The target was a bacterial protein containing a nucleotidyltransferase domain. Its site combined hydrophobic strand and helix surfaces with lysines, acidic residues and exposed backbone near the C terminus.

Target sequence: MNIEISKTEKAVEIIKEEIESKGLKVIKIILFGSRARGDAKEDSDWDLLVLVNKDIPLKIKKEILSNIYRKVAECEKESFEIVITSEKKFLENKNYIGTLSYEVDKEGILIWK

Starting antibody Fv: VH: QVQLQQSRAELARPGASVKMSCKASGYTFLRYITQWVKQRPGQALEWIGYINLFFGKIKNNQKFKDKATLTADKSSSTAYMQLSSLTSDDSAVYYCAREVVLDMYWGQGTTLTVSS VL: DIVLTQSPAILSVTPGDSVSLSCRASQSIDNSLHWYQQRSHESPRLLITYTSTLQSGIPSRFSGNGSGTDFTLNINSVETEDFGMYFCQQEWYYPYTFGGGTKLEIK

Backbone model:
């Protein structure tokens, strides 16, 4: 499997900066979806799951995501799909078929810790 | 069932180097990091660092920067740690631990004895 | 480096007792505190992450709480398999550090 992981580096830095500016800790960033499976096309999204140490109120999560997408669009040509969840929620849902947590647990690649 | 197999116990002389291995057995996919820790008898664990097996990225405890060199062989799913310039303070059990999304697997440990 | 101080060093109990083990950090680590068990001659076993998240396969008699600098591992109704060493670990600051441990032993 040959993954051009360098294409995610600026997005990873932006994600970490925005989340940590709110007093949270990024635990892990996990690549999933077609690029993790090895069946991606050139124009496929980079699907990133971001695990954080605490639950985030929905309003704060939307603000964080909005800032991340804006800053990534300013400096990246790649298309990203970014999901932020807590480790606790991820663990609670990982065994339920049909959830994102289940999919990420089965095929995810740890790209940052 | 995934198991981590660490290399056998080592007996070394002061000033020498040793290279330890940590290999996943059974069916595994290279999706994780490998952490290394040191435990001297009756003492706390010390974090040495980790290596991302898939991408080769390393994070070291500064205390071990010149002592331990972390490498990986992606094709054999094996992580390595080389310890250099051995002293009696390096006598310890060394563990590897592999971390995937939330799962953590521990090796059985490699005992290093450094004696003159 | 963040120093984690565990107390007591040794805790002698009878099976069926409930106990609390303490871990104090030298400065705030928010909730980034993990608990490990290590039985004699065995590898460490992760019990709890981020203060209170129980790991898969760990009995519900284990629980954790705390924040900032003061953290507690609770074992409700100790069983004979629970005797051994317990370590806390922090992952808020590099380098990651471990506490000195609490030995849980049979009275």
């Amino acid at each position: 499997m040959n993954i051009e992981i360098s294409k995610t580096e600026k997005a990873v830095e932006i994600i970490k900066e925005e989340i940590e500016s709110k007093g949270l800790k990024v635990i892990k960033i996990i690549l999933f979806g077609s690029r993790a499976r090895g069946d991606a096309k050139e124009d496929s999204d980079w699907d990133l799951l971001v695990l954080v140490n605490k639950d985030i109120p929905l309003k704060i999560k939307k603000e964080i995501l909005s800032n991340i997408y804006r800053k990534v669009a300013e400096c990246e040509k790649e298309s990203f799909e970014i999901v932020i969840t807590s480790e606790k929620k991820f663990l609670e849902n990982k065994n339920y078929i049909g959830t994102l947590s289940y999919e990420v647990d089965k095929e995810g690649i740890l790209i940052w810790k | 069932q995934v198991q981590l197999q660490q290399s056998r116990a080592e007996l070394a002389r002061p000033g020498a180097s040793v290279k330890m291995s940590c290999k996943a057995s059974g069916y595994t996919f290279l999706r994780y990091i490998t952490q290394w820790v040191k435990q001297r008898p009756g003492q706390a664990l010390e974090w040495i660092g980790y290596i991302n097996l898939f991408f080769g990225k390393i994070k070291n405890n500064q205390k071990f920067k010149d002592k331990a060199t972390l490498t990986a062989d992606k094709s054999s799913s094996t992580a390595y740690m080389q310890l250099s310039s051995l002293t009696s303070d390096d006598s310890a059990v060394y563990y590897c631990a592999r971390e995937v999304v939330l799962d953590m697997y521990w090796g059985q440990g490699t005992t290093l004895t450094v004696s003159s | 480096d963040i120093v984690l101080t565990q107390s007591p060093a040794i805790l002698s109990v009878t099976p069926g007792d409930s106990v609390s083990l303490s871990c104090r950090a030298s400065q705030s680590i928010d909730n980034s505190l993990h608990w490990y068990q290590q039985r004699s001659h065995e590898s460490p076993r992760l019990l709890i992450t981020y203060t209170s998240t129980l790991q898969s396969g760990i009995p519900s008699r284990f629980s954790g709480n705390g924040s900032g600098t003061d953290f507690t591992l609770n074992i409700n109704s100790v069983e004979t398999e629970d005797f051994g060493m317990y370590f806390c670990q922090q992952e808020w600051y590099y380098p990651y550090t471990f506490g000195g441990g609490t030995k849980l032993e049979i009275k």

Antibody residues carry HC or LC for the heavy or light chain, and residues without a prefix belong to the target. Numbering is sequential along each chain and follows no antibody scheme. All structures and binding outcomes were computed, not measured.

In the starting model, the HC CDR1 and CDR2 loops lay along the target's C-terminal stretch, while HC CDR3 reached a hydrophobic patch at I30, F90 and L91. The LC made largely polar contacts around K25, N53, K54 and E87.

When the antibody took on HC I33L and HC V101I, the predicted result was an improvement in binding. In CDR3, HC I101 kept the valine's backbone hydrogen bond to K28 and its packing against I30 and F90, and also reached V104. In CDR1, HC L33 lay against L110 and K113, as the isoleucine had. Elsewhere, LC T53 gained a hydrogen bond to E87 and LC Y94 lost its bond to the K113 backbone. The extra carbon at HC 101 plausibly filled the patch better, although neither mutation was tested alone. Both were carried forward.

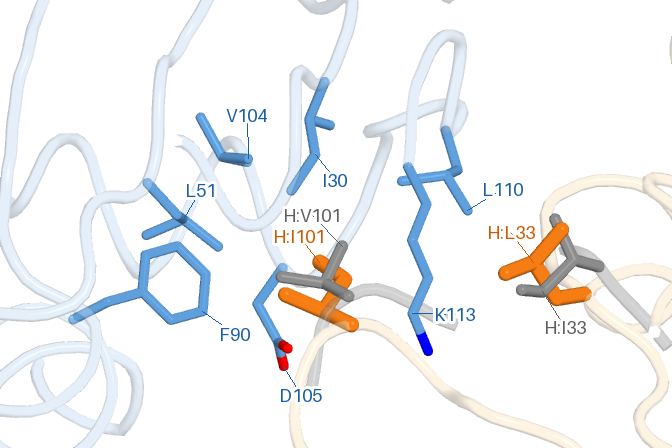
HC V101I and HC I33L near I30, F90, V104, L110 and K113, with old side chains in gray, new ones in orange and target residues in blue. These views use one predicted model apiece and draw its polar contacts as dashes; the text counts only contacts that most of the models share.

Against the running best, HC L102F lost heavily on predicted binding. The CDR3 leucine had rested against E87, F90 and L91. Phenylalanine kept these neighbors and added L51, but the antibody shifted and its HC CDR2 contacts rearranged. The rigid ring was probably too bulky to fit without displacing the rest of the interface, and leucine stayed.

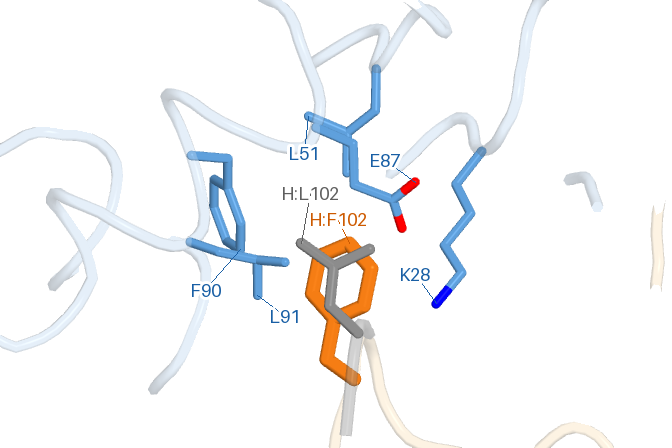
HC L102F among target residues L51, E87, F90 and L91.

As for HC Y27T, HC D103I and LC N31Q, together they greatly weakened predicted affinity. The mutant could not be placed reliably on the target, so its contacts were unknown. HC Y27 had made no consistent contact, whereas HC D103 had formed a salt bridge with K94, and LC N31 had hydrogen bonded to the side chain and backbone of N53. Removing the charge or lengthening the amide could each have been costly. None was kept.

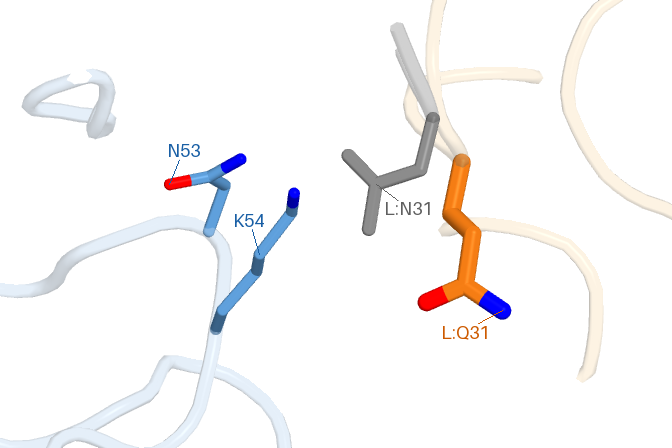
LC N31Q beside target residues N53 and K54.

Introducing HC L33Q lowered modelled binding. Leucine had packed against L110 and K113, but glutamine only grazed them. A polar amide presumably made a poorer partner for a leucine and the aliphatic stem of a lysine, so HC L33 remained.

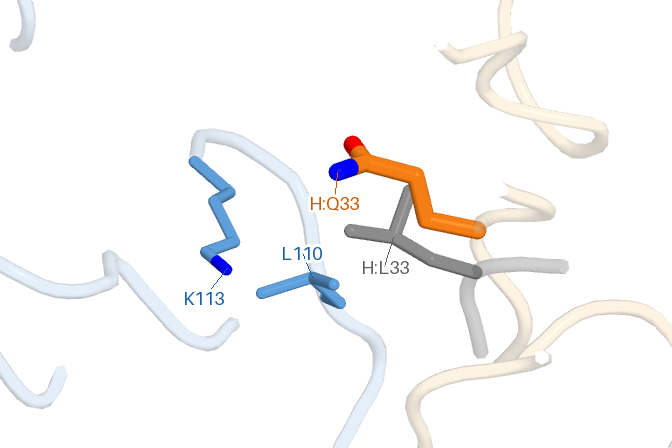
HC L33Q beside target residues L110 and K113.

With HC L30I, LC N31S and LC T53H in place, the computed result was a loss of binding. HC I30 brushed I109, where leucine had made no lasting contact. The shorter LC S31 let go of N53 and K54, and LC H53 exchanged the threonine's hydrogen bond to E87 for packing against L91. The antibody shifted as well. The lost polar contacts seemed the likeliest cause, and the mutant was set aside.

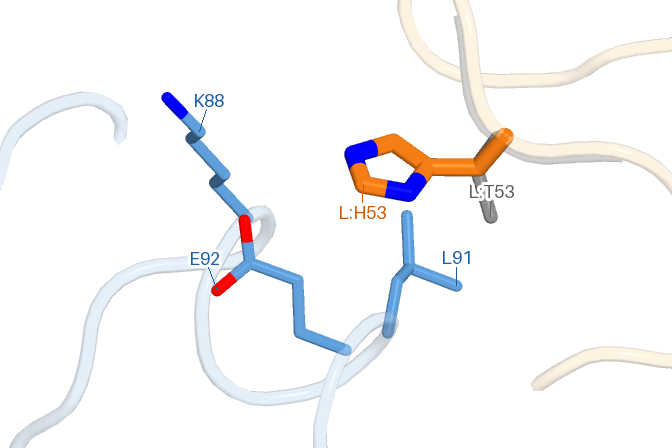
LC T53H near target residues K88, L91 and E92, with the old binder laid onto the new pose.

Compared with the running best, the mutant carrying HC D103L, LC T53K and LC W92Q fell far behind in predicted binding. No dependable complex emerged. The mutations removed the carboxylate paired with K94, the hydroxyl bonded to E87 and the indole lying against K25. Lysine might in principle have paired with E87, but any such benefit did not rescue the combination, which was dropped.

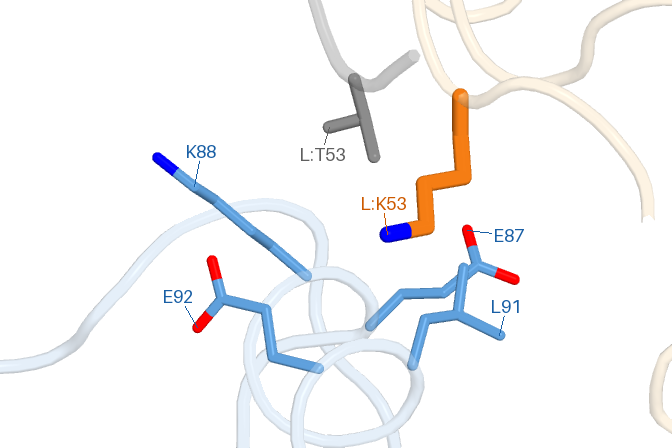
LC T53K near target residues E87, K88, L91 and E92.

In the case of HC K57R, LC N31Y and LC Y94I, expected affinity weakened. HC R57 only skimmed W112, like the lysine before it, and LC I94 lost the tyrosine's marginal contact with K113. The clearest change was at LC Y31, which gave up the asparagine's hold on N53 and K54 as the antibody moved. A large ring probably could not reproduce that compact hydrogen bonding. The running best stood.

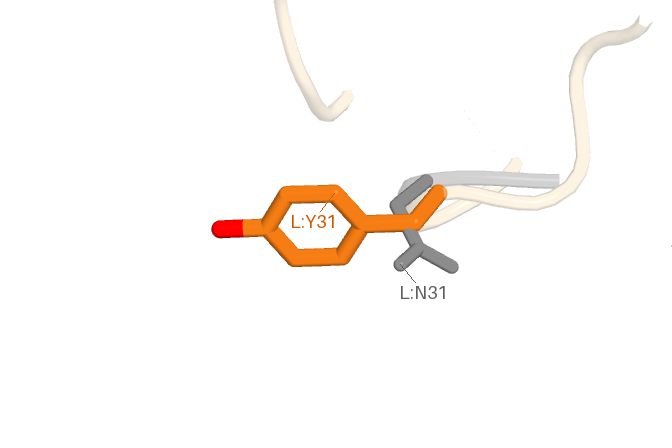
LC N31Y, with the old binder laid onto the new pose and no target residue close enough to be drawn.

Introducing HC R31K, HC N52A and HC F54Y raised predicted binding. HC R31 had bonded to the backbone of K106, G108 and L110, and the lysine bonded to that of D105 and K106. HC A52 gave up the asparagine's bond to the L110 backbone. HC Y54 kept the ring's packing against I3 and I109, traded M1 for I5 and added a hydrogen bond to the I3 backbone. Nearby, HC K57 gained a bond to the K113 backbone, while LC E91 lost its salt bridge to that residue. The gain could not be assigned to any one mutation, and all three were carried forward.

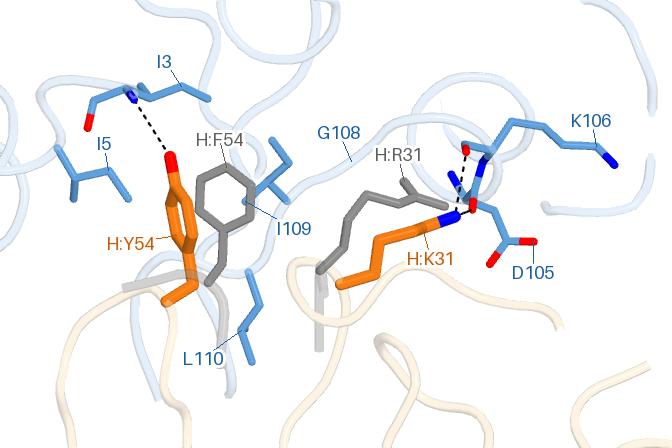
HC R31K and HC F54Y with target residues I3, I5, D105, K106 and I109.

When the antibody was given LC Y50K and LC Y96L, the result was a large predicted loss of binding, with no trustworthy placement. LC Y50, in CDR2, had spanned I27, N53 and E87, whereas LC Y96 had scarcely reached K113. Replacing the broad ring at LC 50 with a flexible, charged chain was therefore the more likely cause. Both tyrosines stayed.

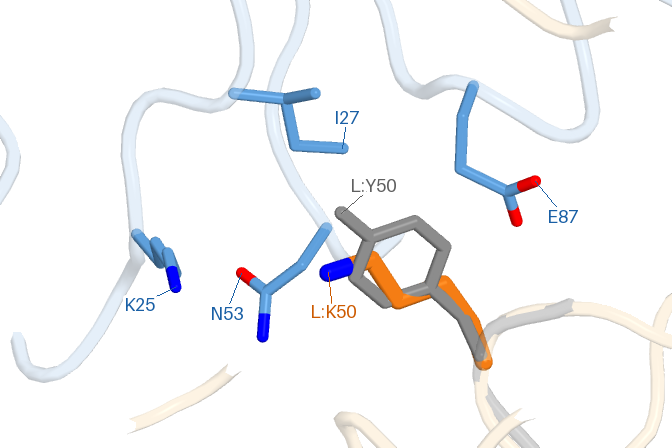
LC Y50K near target residues K25, I27, N53 and E87, with the mutant laid onto the earlier design's pose.

Against the running best, LC N31K lost by a wide margin on computed binding and left the binding mode uncertain. This mutant isolated the CDR1 asparagine that bonded to N53 and leaned on K54. Lysine could not mimic the amide and may also have been repelled by K54. Since neutral replacements had appeared in poorer mutants too, the asparagine's size and bonding geometry probably mattered beyond charge. It was retained.

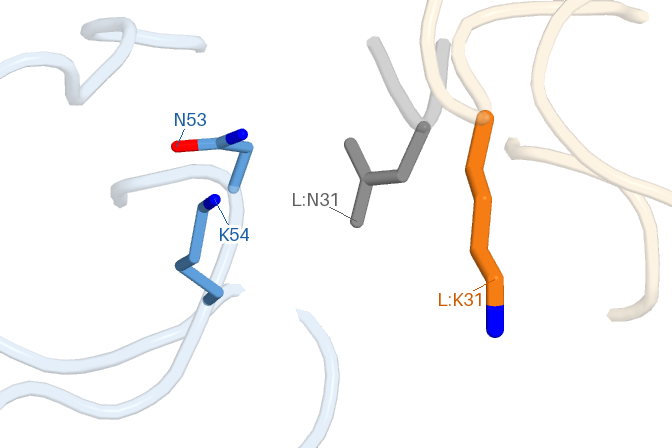
LC N31K beside target residues N53 and K54.

As for HC L30M, LC N31R and LC Y50D, they sharply weakened modelled affinity, and no credible complex was obtained. HC L30 had only brushed I109 and L110, so the LC mutations looked more consequential. Arginine replaced the partner of N53 with a positive charge near K54, and aspartate replaced aromatic packing with a negative charge near E87. Either mismatch could have contributed, and the set was discarded.

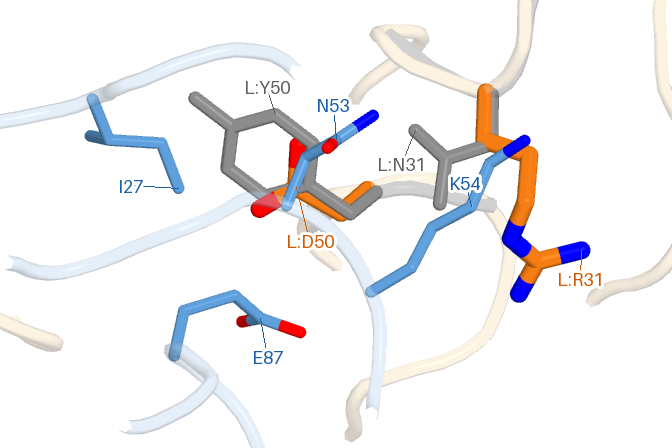
LC Y50D and LC N31R near target residues I27, N53, K54 and E87, with the mutant laid onto the earlier design's pose.

Introducing HC Y54D lowered predicted binding severely. The CDR2 tyrosine had covered I3, I5 and I109 and bonded to the I3 backbone, but aspartate managed only a glancing contact with I109. A short, charged side chain was evidently a poor match for this isoleucine cluster. The return of the salt bridge between LC E91 and K113 did not compensate, and tyrosine stayed.

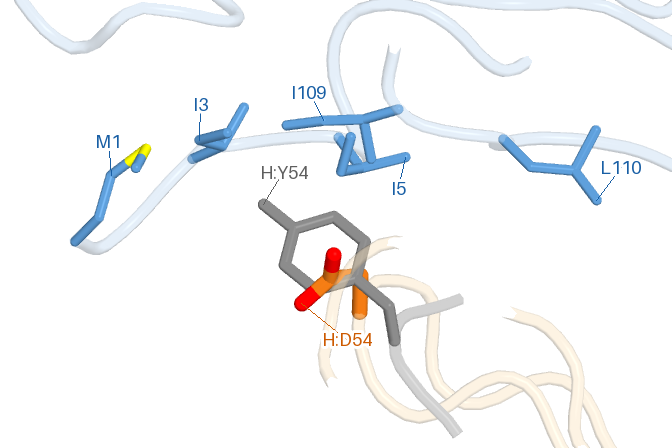
HC Y54D among target residues M1, I3, I5, I109 and L110.

When the antibody took on HC F55L, the computed result was improved binding. Leucine kept the phenylalanine's packing against L110, I111 and W112, though not K113. HC L30 gained a backbone-to-backbone hydrogen bond with L110, while HC Y54 lost its bond to I3, which suggested that this bond was dispensable. The smaller side chain may have let the HC loops settle better along the target's strand. The mutation was carried forward.

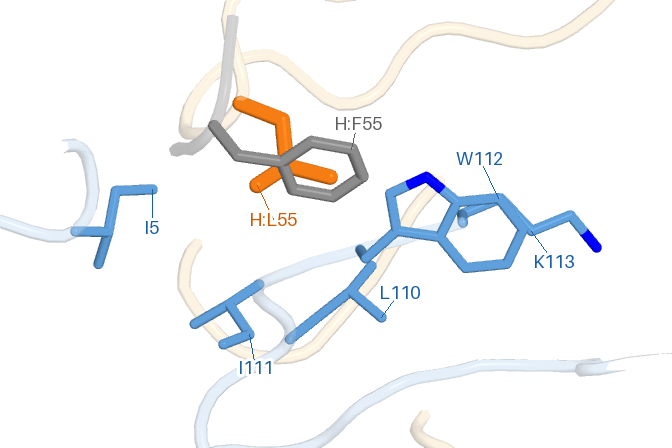
HC F55L along target residues L110, I111, W112 and K113.

Set against the running best, HC K31R with HC I101Y lost badly on predicted binding and gave no reliable arrangement. The lysine had bonded to the backbone of D105 and K106, but arginine had been accommodated at HC 31 in earlier designs. Suspicion thus fell on HC Y101, probably too large for the space isoleucine filled among I30, F90, V104 and D105. Neither mutation was kept.

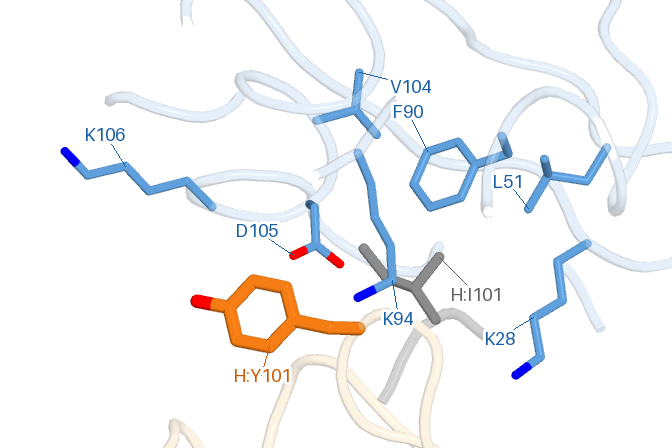
HC I101Y near target residues K28, F90, K94, V104 and D105, with the mutant laid onto the earlier design's pose.

For LC W92L, expected affinity was much weaker, and the antibody's position could not be established. The CDR3 tryptophan had lain against K25, and leucine presumably offered the lysine too little flat surface. That contact alone did not readily explain so large a loss. Tryptophan was retained.

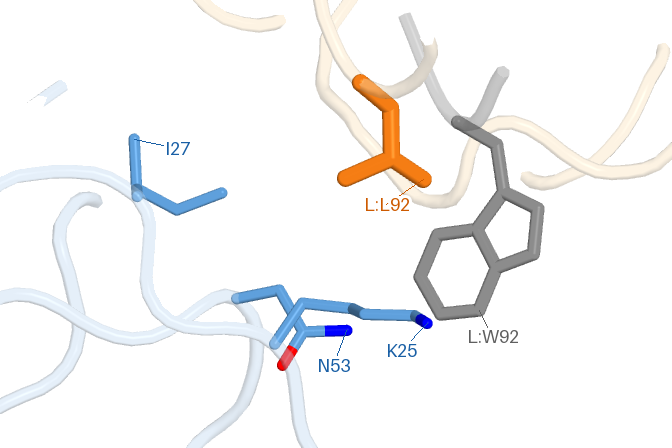
LC W92L near target residues K25, I27 and N53.

Introducing LC T53H alone greatly lowered modelled binding and left no convincing complex. Threonine had hydrogen bonded to E87 and packed against E87 and K88, a fit the larger imidazole probably could not match. Histidine had also lost the E87 bond when combined with HC L30I and LC N31S, although the contacts did not explain why that mutant kept a defined position. Threonine stayed.

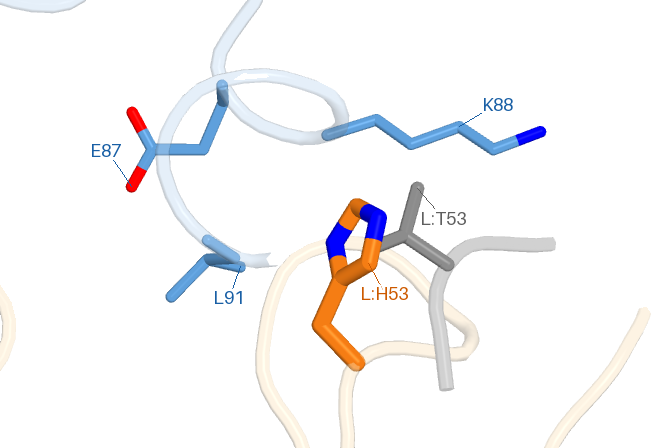
LC T53H near target residues E87, K88 and L91.

The best design overall thus carried HC R31K, I33L, N52A, F54Y, F55L and V101I, with the LC unchanged, and was predicted to bind far better than the start.

Final sequence: VH: QVQLQQSRAELARPGASVKMSCKASGYTFLKYLTQWVKQRPGQALEWIGYIALYLGKIKNNQKFKDKATLTADKSSSTAYMQLSSLTSDDSAVYYCAREVILDMYWGQGTTLTVSS VL: DIVLTQSPAILSVTPGDSVSLSCRASQSIDNSLHWYQQRSHESPRLLITYTSTLQSGIPSRFSGNGSGTDFTLNINSVETEDFGMYFCQQEWYYPYTFGGGTKLEIK

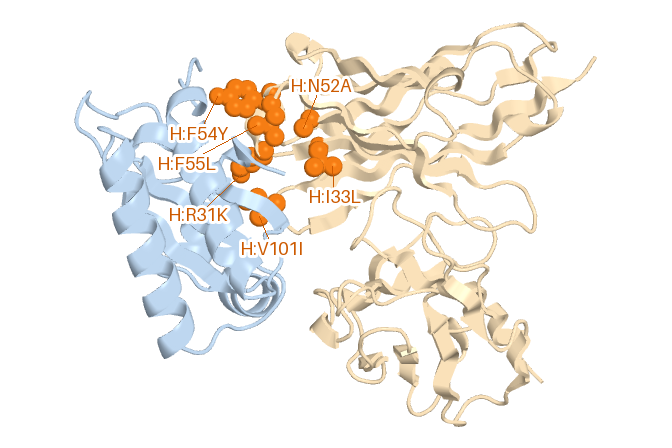
The whole final complex, with the target in pale blue, the antibody in pale orange and side chains that differ from the start as orange spheres.

For this target, the predictions favored hydrophobic HC side chains of well-matched size: isoleucine at HC 101 and leucine at HC 102 around F90, leucines at HC 33 and HC 55 along the C-terminal stretch, and an aromatic ring at HC 54 against I5 and I109. Around that packing, the preferred model had HC L30, HC K31 and HC K57 bonding to target backbone, HC E99 pairing with K28 and K113, and HC D103 pairing with K94, although these contributions were not tested singly.

On the LC, the predictions favored small polar side chains, with LC N31 facing N53 and LC T53 facing E87, together with the broad ring of LC W92 against K25 and probably that of LC Y50 against I27. They disfavored aromatic bulk at HC 102 and probably HC 101, glutamine at HC 33 or aspartate at HC 54 in place of hydrophobic packing, and replacements that disturbed the LC's hydrogen bonds or removed its well-packed rings.